The starting design is an 80-residue minibinder that rests two helices against a type II toxin-antitoxin VapC family toxin from Saccharibacillus brassicae. All structures and outcomes here are computed by a predictive model, not measured.

Target: MGRNFIFGRSGILIRPYQKDAGGVGLNYLFDTNAAIELSKVYKEPYENEVQSLFGKLLVQGSLVFYSVITQAEFLSGKSKVNNIDFVNYFELEEAEEFLSVTPIIAKTAGNLRDKLSTMDQPIKIKMPDALILATAITHDLVLVTADADFRFSKILGVETFIFKPAAGIEGI

Starting design: SEDEEDRELLAEIEGLLEEVRSVLAEIDGLLEALEGDEEAAEIVKELRHIYRLLIAIIFDLKAKRERVRERIAEREAARR

Modelled complex:
Amino acid sequence: MGRNFIFGRSGILIRPYQKDAGGVGLNYLFDTNAAIELSKVYKEPYENEVQSLFGKLLVQGSLVFYSVITQAEFLSGKSKVNNIDFVNYFELEEAEEFLSVTPIIAKTAGNLRDKLSTMDQPIKIKMPDALILATAITHDLVLVTADADFRFSKILGVETFIFKPAAGIEGI
Amino acid sequence: SEDEEDRELLAEIEGLLEEVRSVLAEIDGLLEALEGDEEAAEIVKELRHIYRLLIAIIFDLKAKRERVRERIAEREAARR
Repeated sequence: MGRNFIFGRSGILIRPYQKDAGGVGLNYLFDTNAAIELSKVYKEPYENEVQSLFGKLLVQGSLVFYSVITQAEFLSGKSKVNNIDFVNYFELEEAEEFLSVTPIIAKTAGNLRDKLSTMDQPIKIKMPDALILATAITHDLVLVTADADFRFSKILGVETFIFKPAAGIEGI
Repeated sequence: SEDEEDRELLAEIEGLLEEVRSVLAEIDGLLEALEGDEEAAEIVKELRHIYRLLIAIIFDLKAKRERVRERIAEREAARR
């Protein structure tokens, strides 16, 4: 518990983004597209940025988490996933990597969505995206996503890793 | 006992997860050493494929670990 965090004006628990000195790694939140990309175990030669990231994170001891929203969205497309190991994993009722949508996360999501919509240059996001961002804020996680529109998340103090899905692979 | 067997199985799974992490680290080092080497293109493709298979194995092992943990918890609940 050596990480800094603060309460925001609305009573929302906020952890300011800070890079750790001395090599302690950040932790990551993979969204649905990242989880799908991770699950692509095809024989064809292709670059897979998410698998490369996942492996490096494991080696350095960084943790990878998933919202229960990602769990739900991954399973809604499970018939198209080519590797049963990932389906079996996301079917688990509990795992330490699955983060629930808590009342604090729900409140944070509502407030950040309102904040973004009232800016001088309004940003409109869907509620699932707001919940993912709120999860990243609450748990101090770097968001991994294929959606370049998430670059705005720096305004909220959320760092992102934006990847491009592997081209020509069925299942995205 | 069933609990003893399951604890041994958990230890085996944890050992395998560590071995897979070690192999991934070795492959990372190889990929870094071969970066930009056009003569190694086919080897790099094979290493990346193995990397993907190892990630799938991690997810298989994590699912098995949770099934063993659940089995232990179910036995404990049945004793109450």

On the binder's first helix, R21 and A25 lie against target V59, and D28 forms a salt bridge with target K56. The second helix sets I55 and F59 against a hydrophobic patch around target L38 and F54, with charged residues on either side. Residues belong to the binder unless marked as the target's. Each mutant is made from, and compared with, the parent sequence, meaning the best design so far.

When D28F+L53M+F59V is applied, contact with the target should weaken sharply, and the model cannot place the binder reliably. D28F removes the salt bridge to target K56, and F59V takes away the ring that reaches target L38, F54, F86 and Y89. L53 has no lasting contact to lose. The missing ring is a plausible cause, though no edit is isolated.

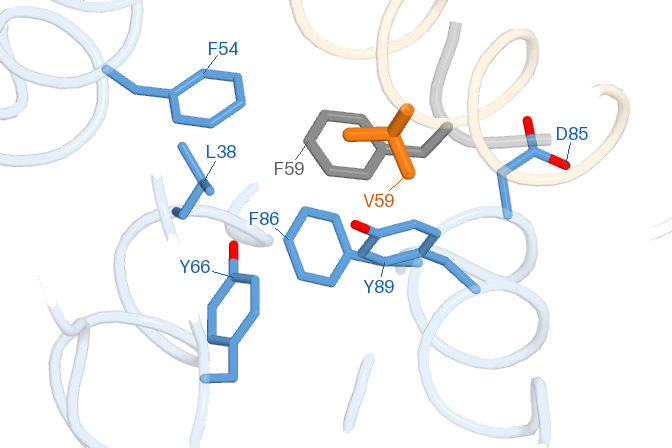
F59V, with the old side chain in gray, the new one in orange, and target residues including L38, F54, F86 and Y89 in blue. The close-ups each come from a single predicted structure, whose polar contacts are dashed; the discussion ignores those that don't recur across predictions.

Mutant R21I behaves as an improved binder in the model and becomes the parent sequence. Both side chains touch target L58 and V59, but isoleucine probably suits these greasy neighbors better than a long, flexible, charged arginine.

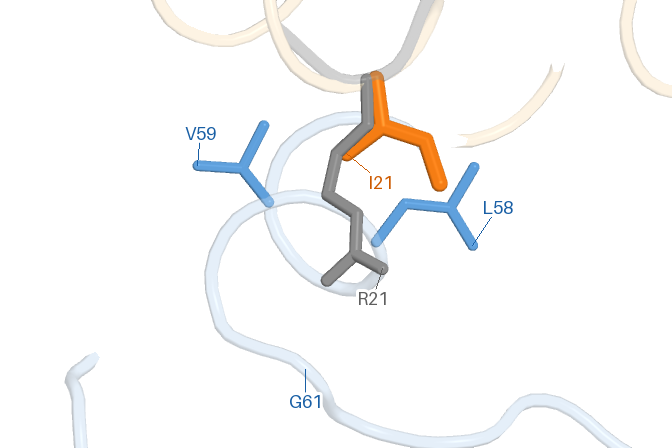
R21I beside target L58 and V59.

Once E66Q is adopted, the binder is predicted to bind as before, so the edit is not kept. Glutamine stays against target L92 and A95 and removes a negative charge near target E96. R48 loses its salt bridge to target E47, which may offset that relief.

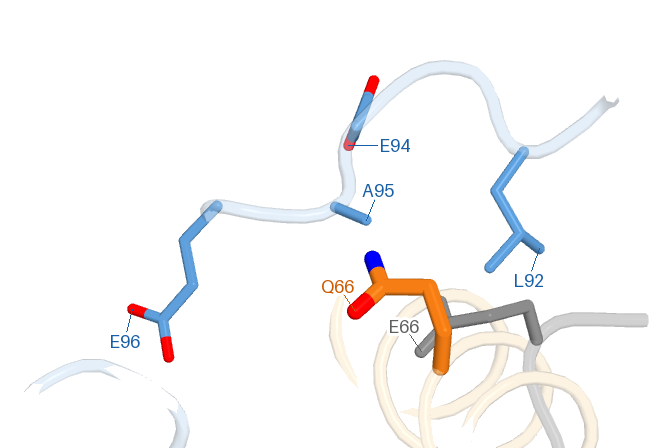
E66Q with target L92, A95 and E96.

Given I21W+Y51R, the model expects greatly diminished binding. W21 hydrogen-bonds to the backbone of target L58 but leaves target V59, while R51 adds a salt bridge to target E47 and a hydrogen bond to target S52. The binder shifts, however, and A25, D28 and I58 lose interactions. The new polar bonds apparently cannot pay for the disturbed fit.

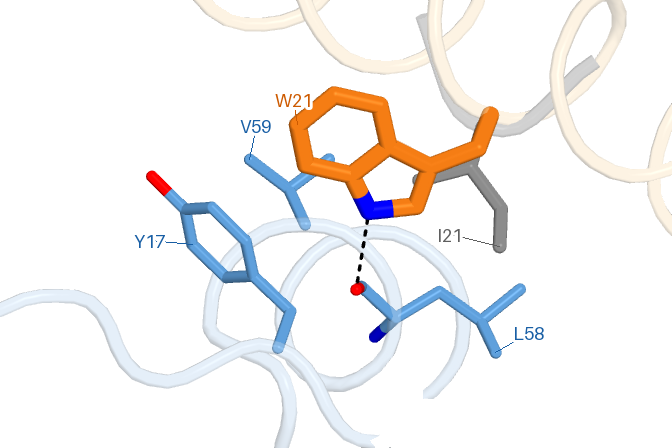
I21W near target L58 and V59, with the old binder laid onto the new pose.

If Y51F is introduced, binding is predicted to weaken. The ring moves from target G55 to target Q51 and S52. A wholly nonpolar ring may suit those polar neighbors poorly, although the lost hydroxyl has no evident bonding partner.

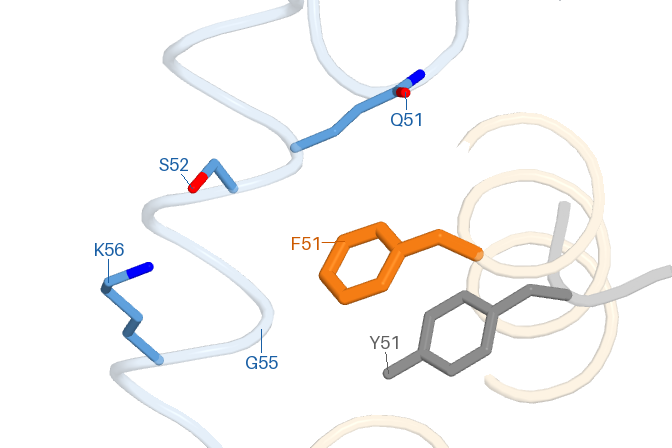
Y51F among target Q51, S52 and G55.

When D28E+A56L is applied, contact with the target should weaken. E28 trades the salt bridge with target K56 for a hydrogen bond to its backbone, and L56 reaches past target V41 to target F86. R48 also separates from target E47. The lost charge pairs may outweigh the added hydrophobic contact.

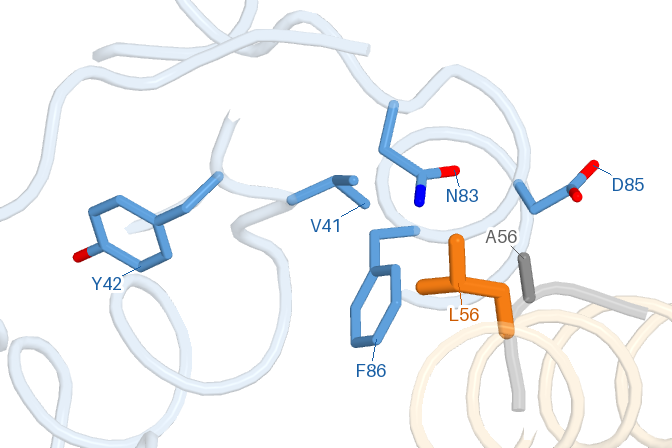
A56L with target V41, Y42 and F86.

Mutant D28Q+D60P+E66Q is modelled as an improved binder, and all three edits enter the parent sequence. Q28 hydrogen-bonds to the backbone of target K56 in place of the salt bridge. P60 and Q66 keep their contacts while removing negative charges near target D85 and E96. I58 gains target F54, though K62 loses its salt bridge to target E97. Reduced repulsion is a reasonable explanation, but E66Q alone made no difference and the other edits are not separated.

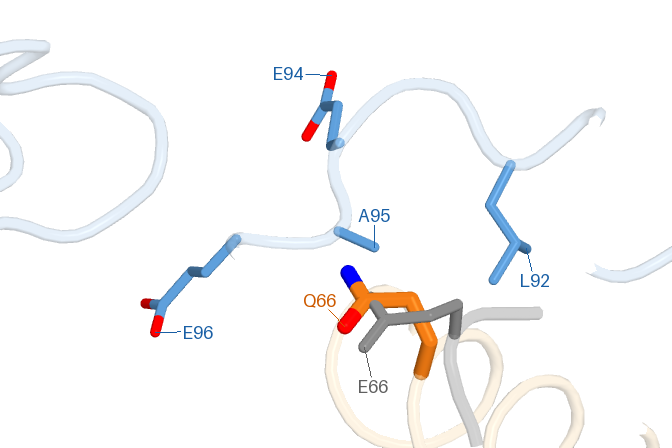
E66Q beside target L92, E94, A95 and E96.

Once A25P is adopted, the binder is expected to bind far more loosely. Position 25 still touches target V59, and K62 and A63 even gain interactions, so the contacts do not explain the drop. Proline lacks the backbone NH that a helix uses for hydrogen bonding, and may distort the first helix here.

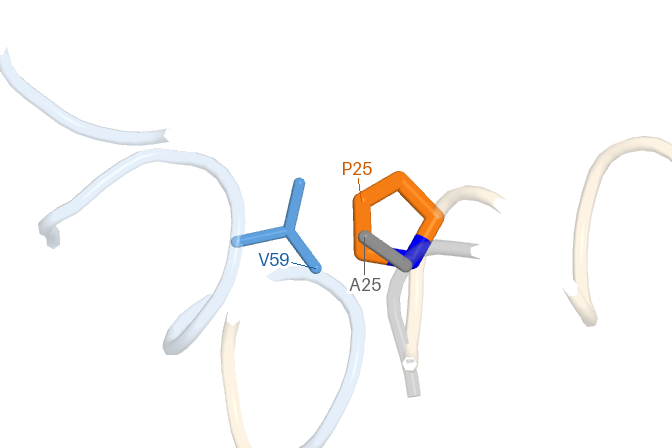
A25P against target V59, with the old binder laid onto the new pose.

Given Y51D+K62I+Q66D, the model expects much poorer binding. D51 loses touch with the target, I62 moves from target Y89 to target F54, and D66 leaves target L92 and A95 to sit near the like-charged target E97. The binder shifts, pulling I21 off target V59 and I55 off target F54. Adding acids to face an already acidic surface probably contributes.

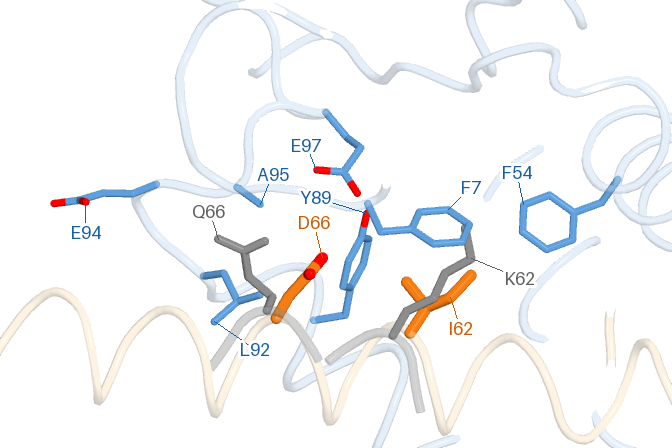
Q66D and K62I with target F54, Y89, L92 and E97.

If I21V is introduced, predicted binding stays about the same, and the parent sequence keeps isoleucine. Valine still reaches target L58 and V59, suggesting that a smaller branched hydrophobe is enough.

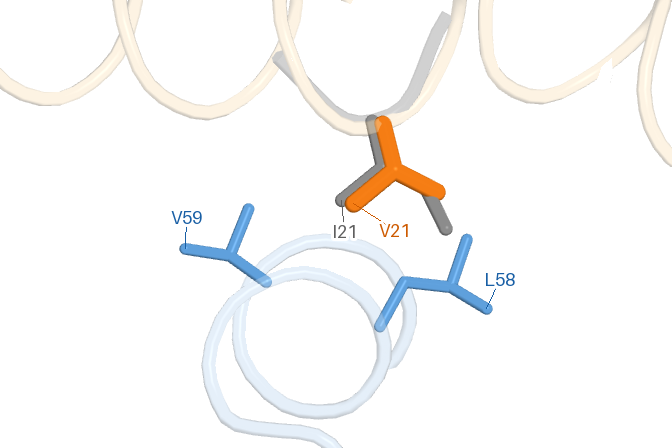
I21V beside target L58 and V59.

When L24M+Y51H is applied, contact with the target should strengthen, and both edits are carried forward. L24 only grazes the target, whereas M24 settles against target L58. H51 gives up tyrosine's contact with target G55 for a hydrogen bond to target E47. Q28 and R52 also gain hydrogen bonds to the backbone of target G55 and E44, respectively. Either edit, or both, could be responsible.

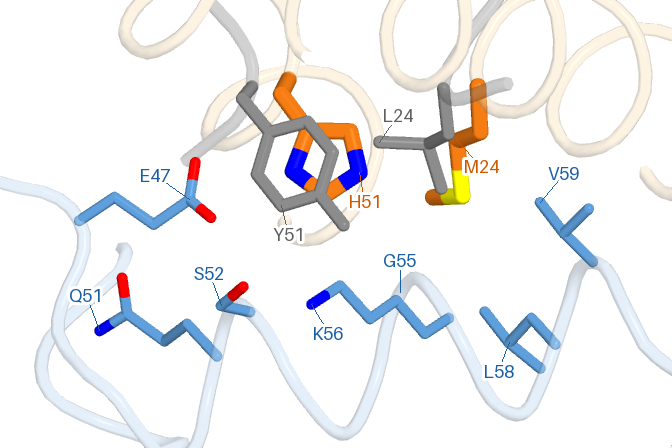
Y51H and L24M with target E47, G55, L58 and V59.

Mutant Q28N+H51A behaves as a compromised binder in the model. The shorter N28 only brushes target G55, K56 and V59 and loses the backbone hydrogen bond, while A51 cannot bond to target E47. I21 also slips off target V59. Both new side chains seem too short for their partners.

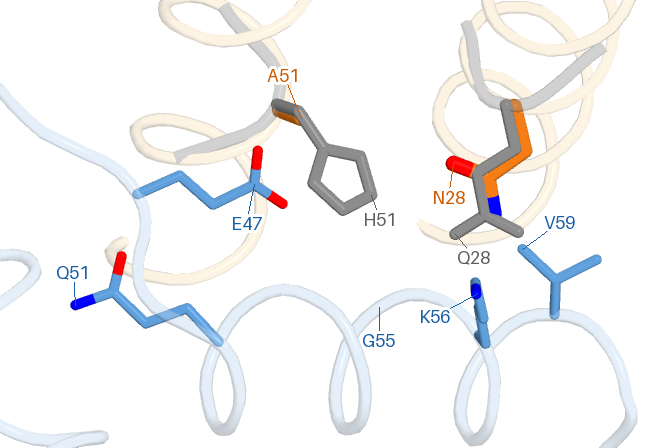
Q28N and H51A with target E47, G55, K56 and V59.

Once Q28L is adopted, the binder is predicted to bind as before, and glutamine stays. Leucine loses the hydrogen bond but lies against target G55, K56 and V59, while M24 picks up target V59. Hydrophobic contact can apparently stand in for that bond.

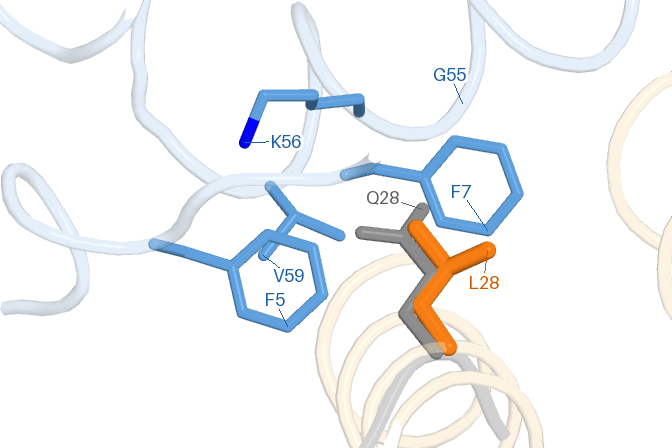
Q28L near target G55, K56 and V59, with the old binder laid onto the new pose.

Given H51W+F59M, the model expects diminished binding. W51 exchanges the bond to target E47 for one to the backbone of target Q51. M59 retains target F86 and Y89 but lets go of target L38, Y42 and F54, so it probably fills the patch less well than a ring. M24 and Q28 lose contacts too.

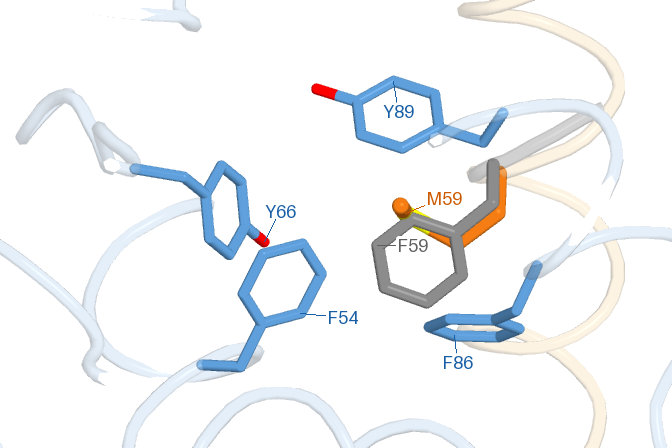
F59M with target F54, F86 and Y89, with the old binder laid onto the new pose.

If I21M+F59Y is introduced, binding is predicted to weaken greatly. M21 loses target V59 and only skims target L58. Y59 keeps most of phenylalanine's partners and hydrogen-bonds to target Y66, but the binder shifts and I58 leaves target F54 and L58. Making room for the hydroxyl may displace the helix, though the poorer fit at position 21 could matter as much.

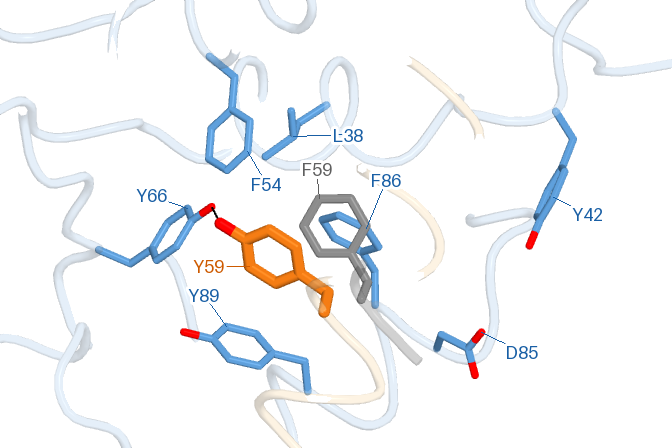
F59Y among target L38, F54, Y66, F86 and Y89.

When I21F+K62F+R67Q is applied, contact with the target should weaken. F21 touches target L58 but not target V59, and F62 meets target Y89 just as lysine does. Q67 gives up arginine's hold on target L92 and the backbone of target N88. The binder moves, and R52 loses its hydrogen bonds to the backbone of target E44 and P45. The extra aromatic bulk seems to bring little in return.

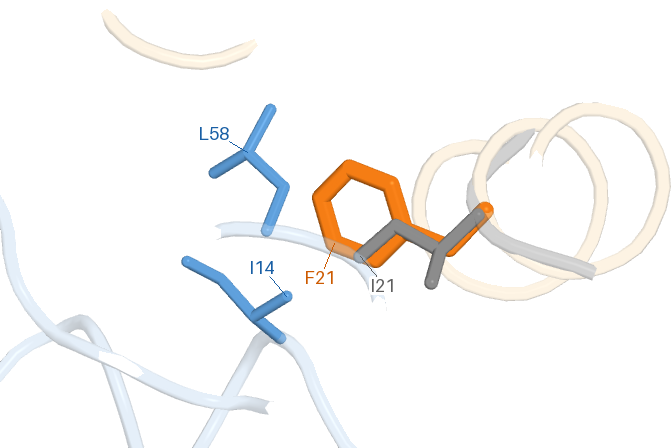
I21F near target I14 and L58, with the old binder laid onto the new pose.

Mutant E8A+A56K is modelled as equivalent to the parent sequence and is not kept. Position 8 stays clear of the interface. K56 touches target V41 and Y42 as alanine does, and the hydrogen bond to target Y42 survives because it comes from the binder's backbone.

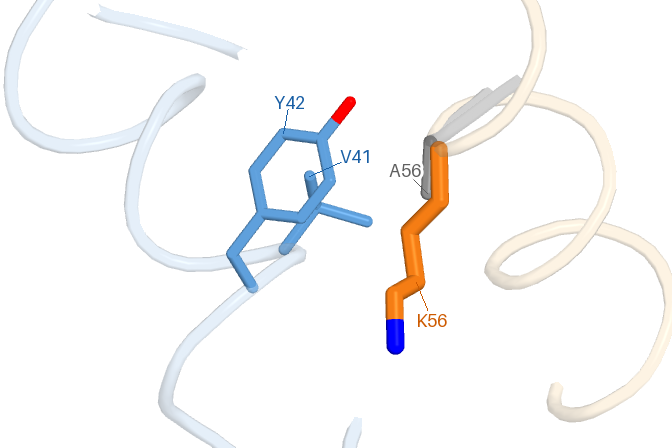
A56K with target V41 and Y42.

The best design carries R21I+L24M+D28Q+Y51H+D60P+E66Q. It has a confidently modelled interface and is predicted to bind far better than the start.

Final design: SEDEEDRELLAEIEGLLEEVISVMAEIQGLLEALEGDEEAAEIVKELRHIHRLLIAIIFPLKAKRQRVRERIAEREAARR

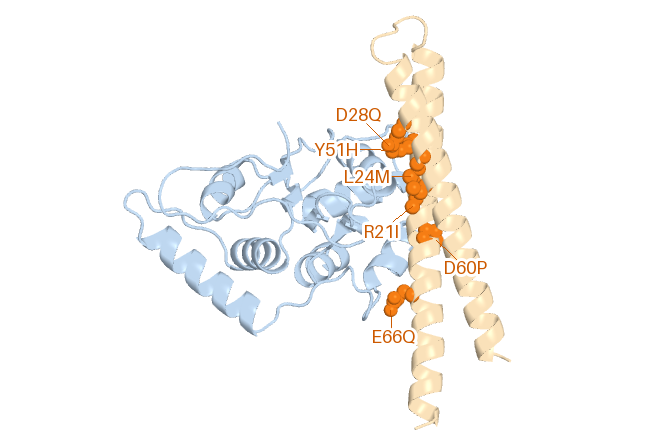
The final complex, with the target in pale blue, the binder in pale orange, and side chains that differ from the start as orange spheres.

The predictions favor a hydrophobic center in which F59 meets target L38, Y42, F54, F86 and Y89, supported by I55 and I58. Every mutant that replaces F59 fares worse, though each carries other edits. Against target L58 and V59, they favor a compact branched residue at 21, isoleucine or valine, alongside M24 and A25. Position 28 does equally well with glutamine or leucine, both long enough to reach target K56 and V59.

Around that center, the favored design offers R48 and H51 to target E47, uses R52 and R67 to bond with the target's backbone, and leaves 60 and 66 uncharged near acidic target residues. The predictions argue against proline at 25 and phenylalanine at 51. Less certainly, since these edits come in combinations, they also discourage bulky rings at 21, very short side chains at 28 and 51, and new acids facing the target's acidic loops.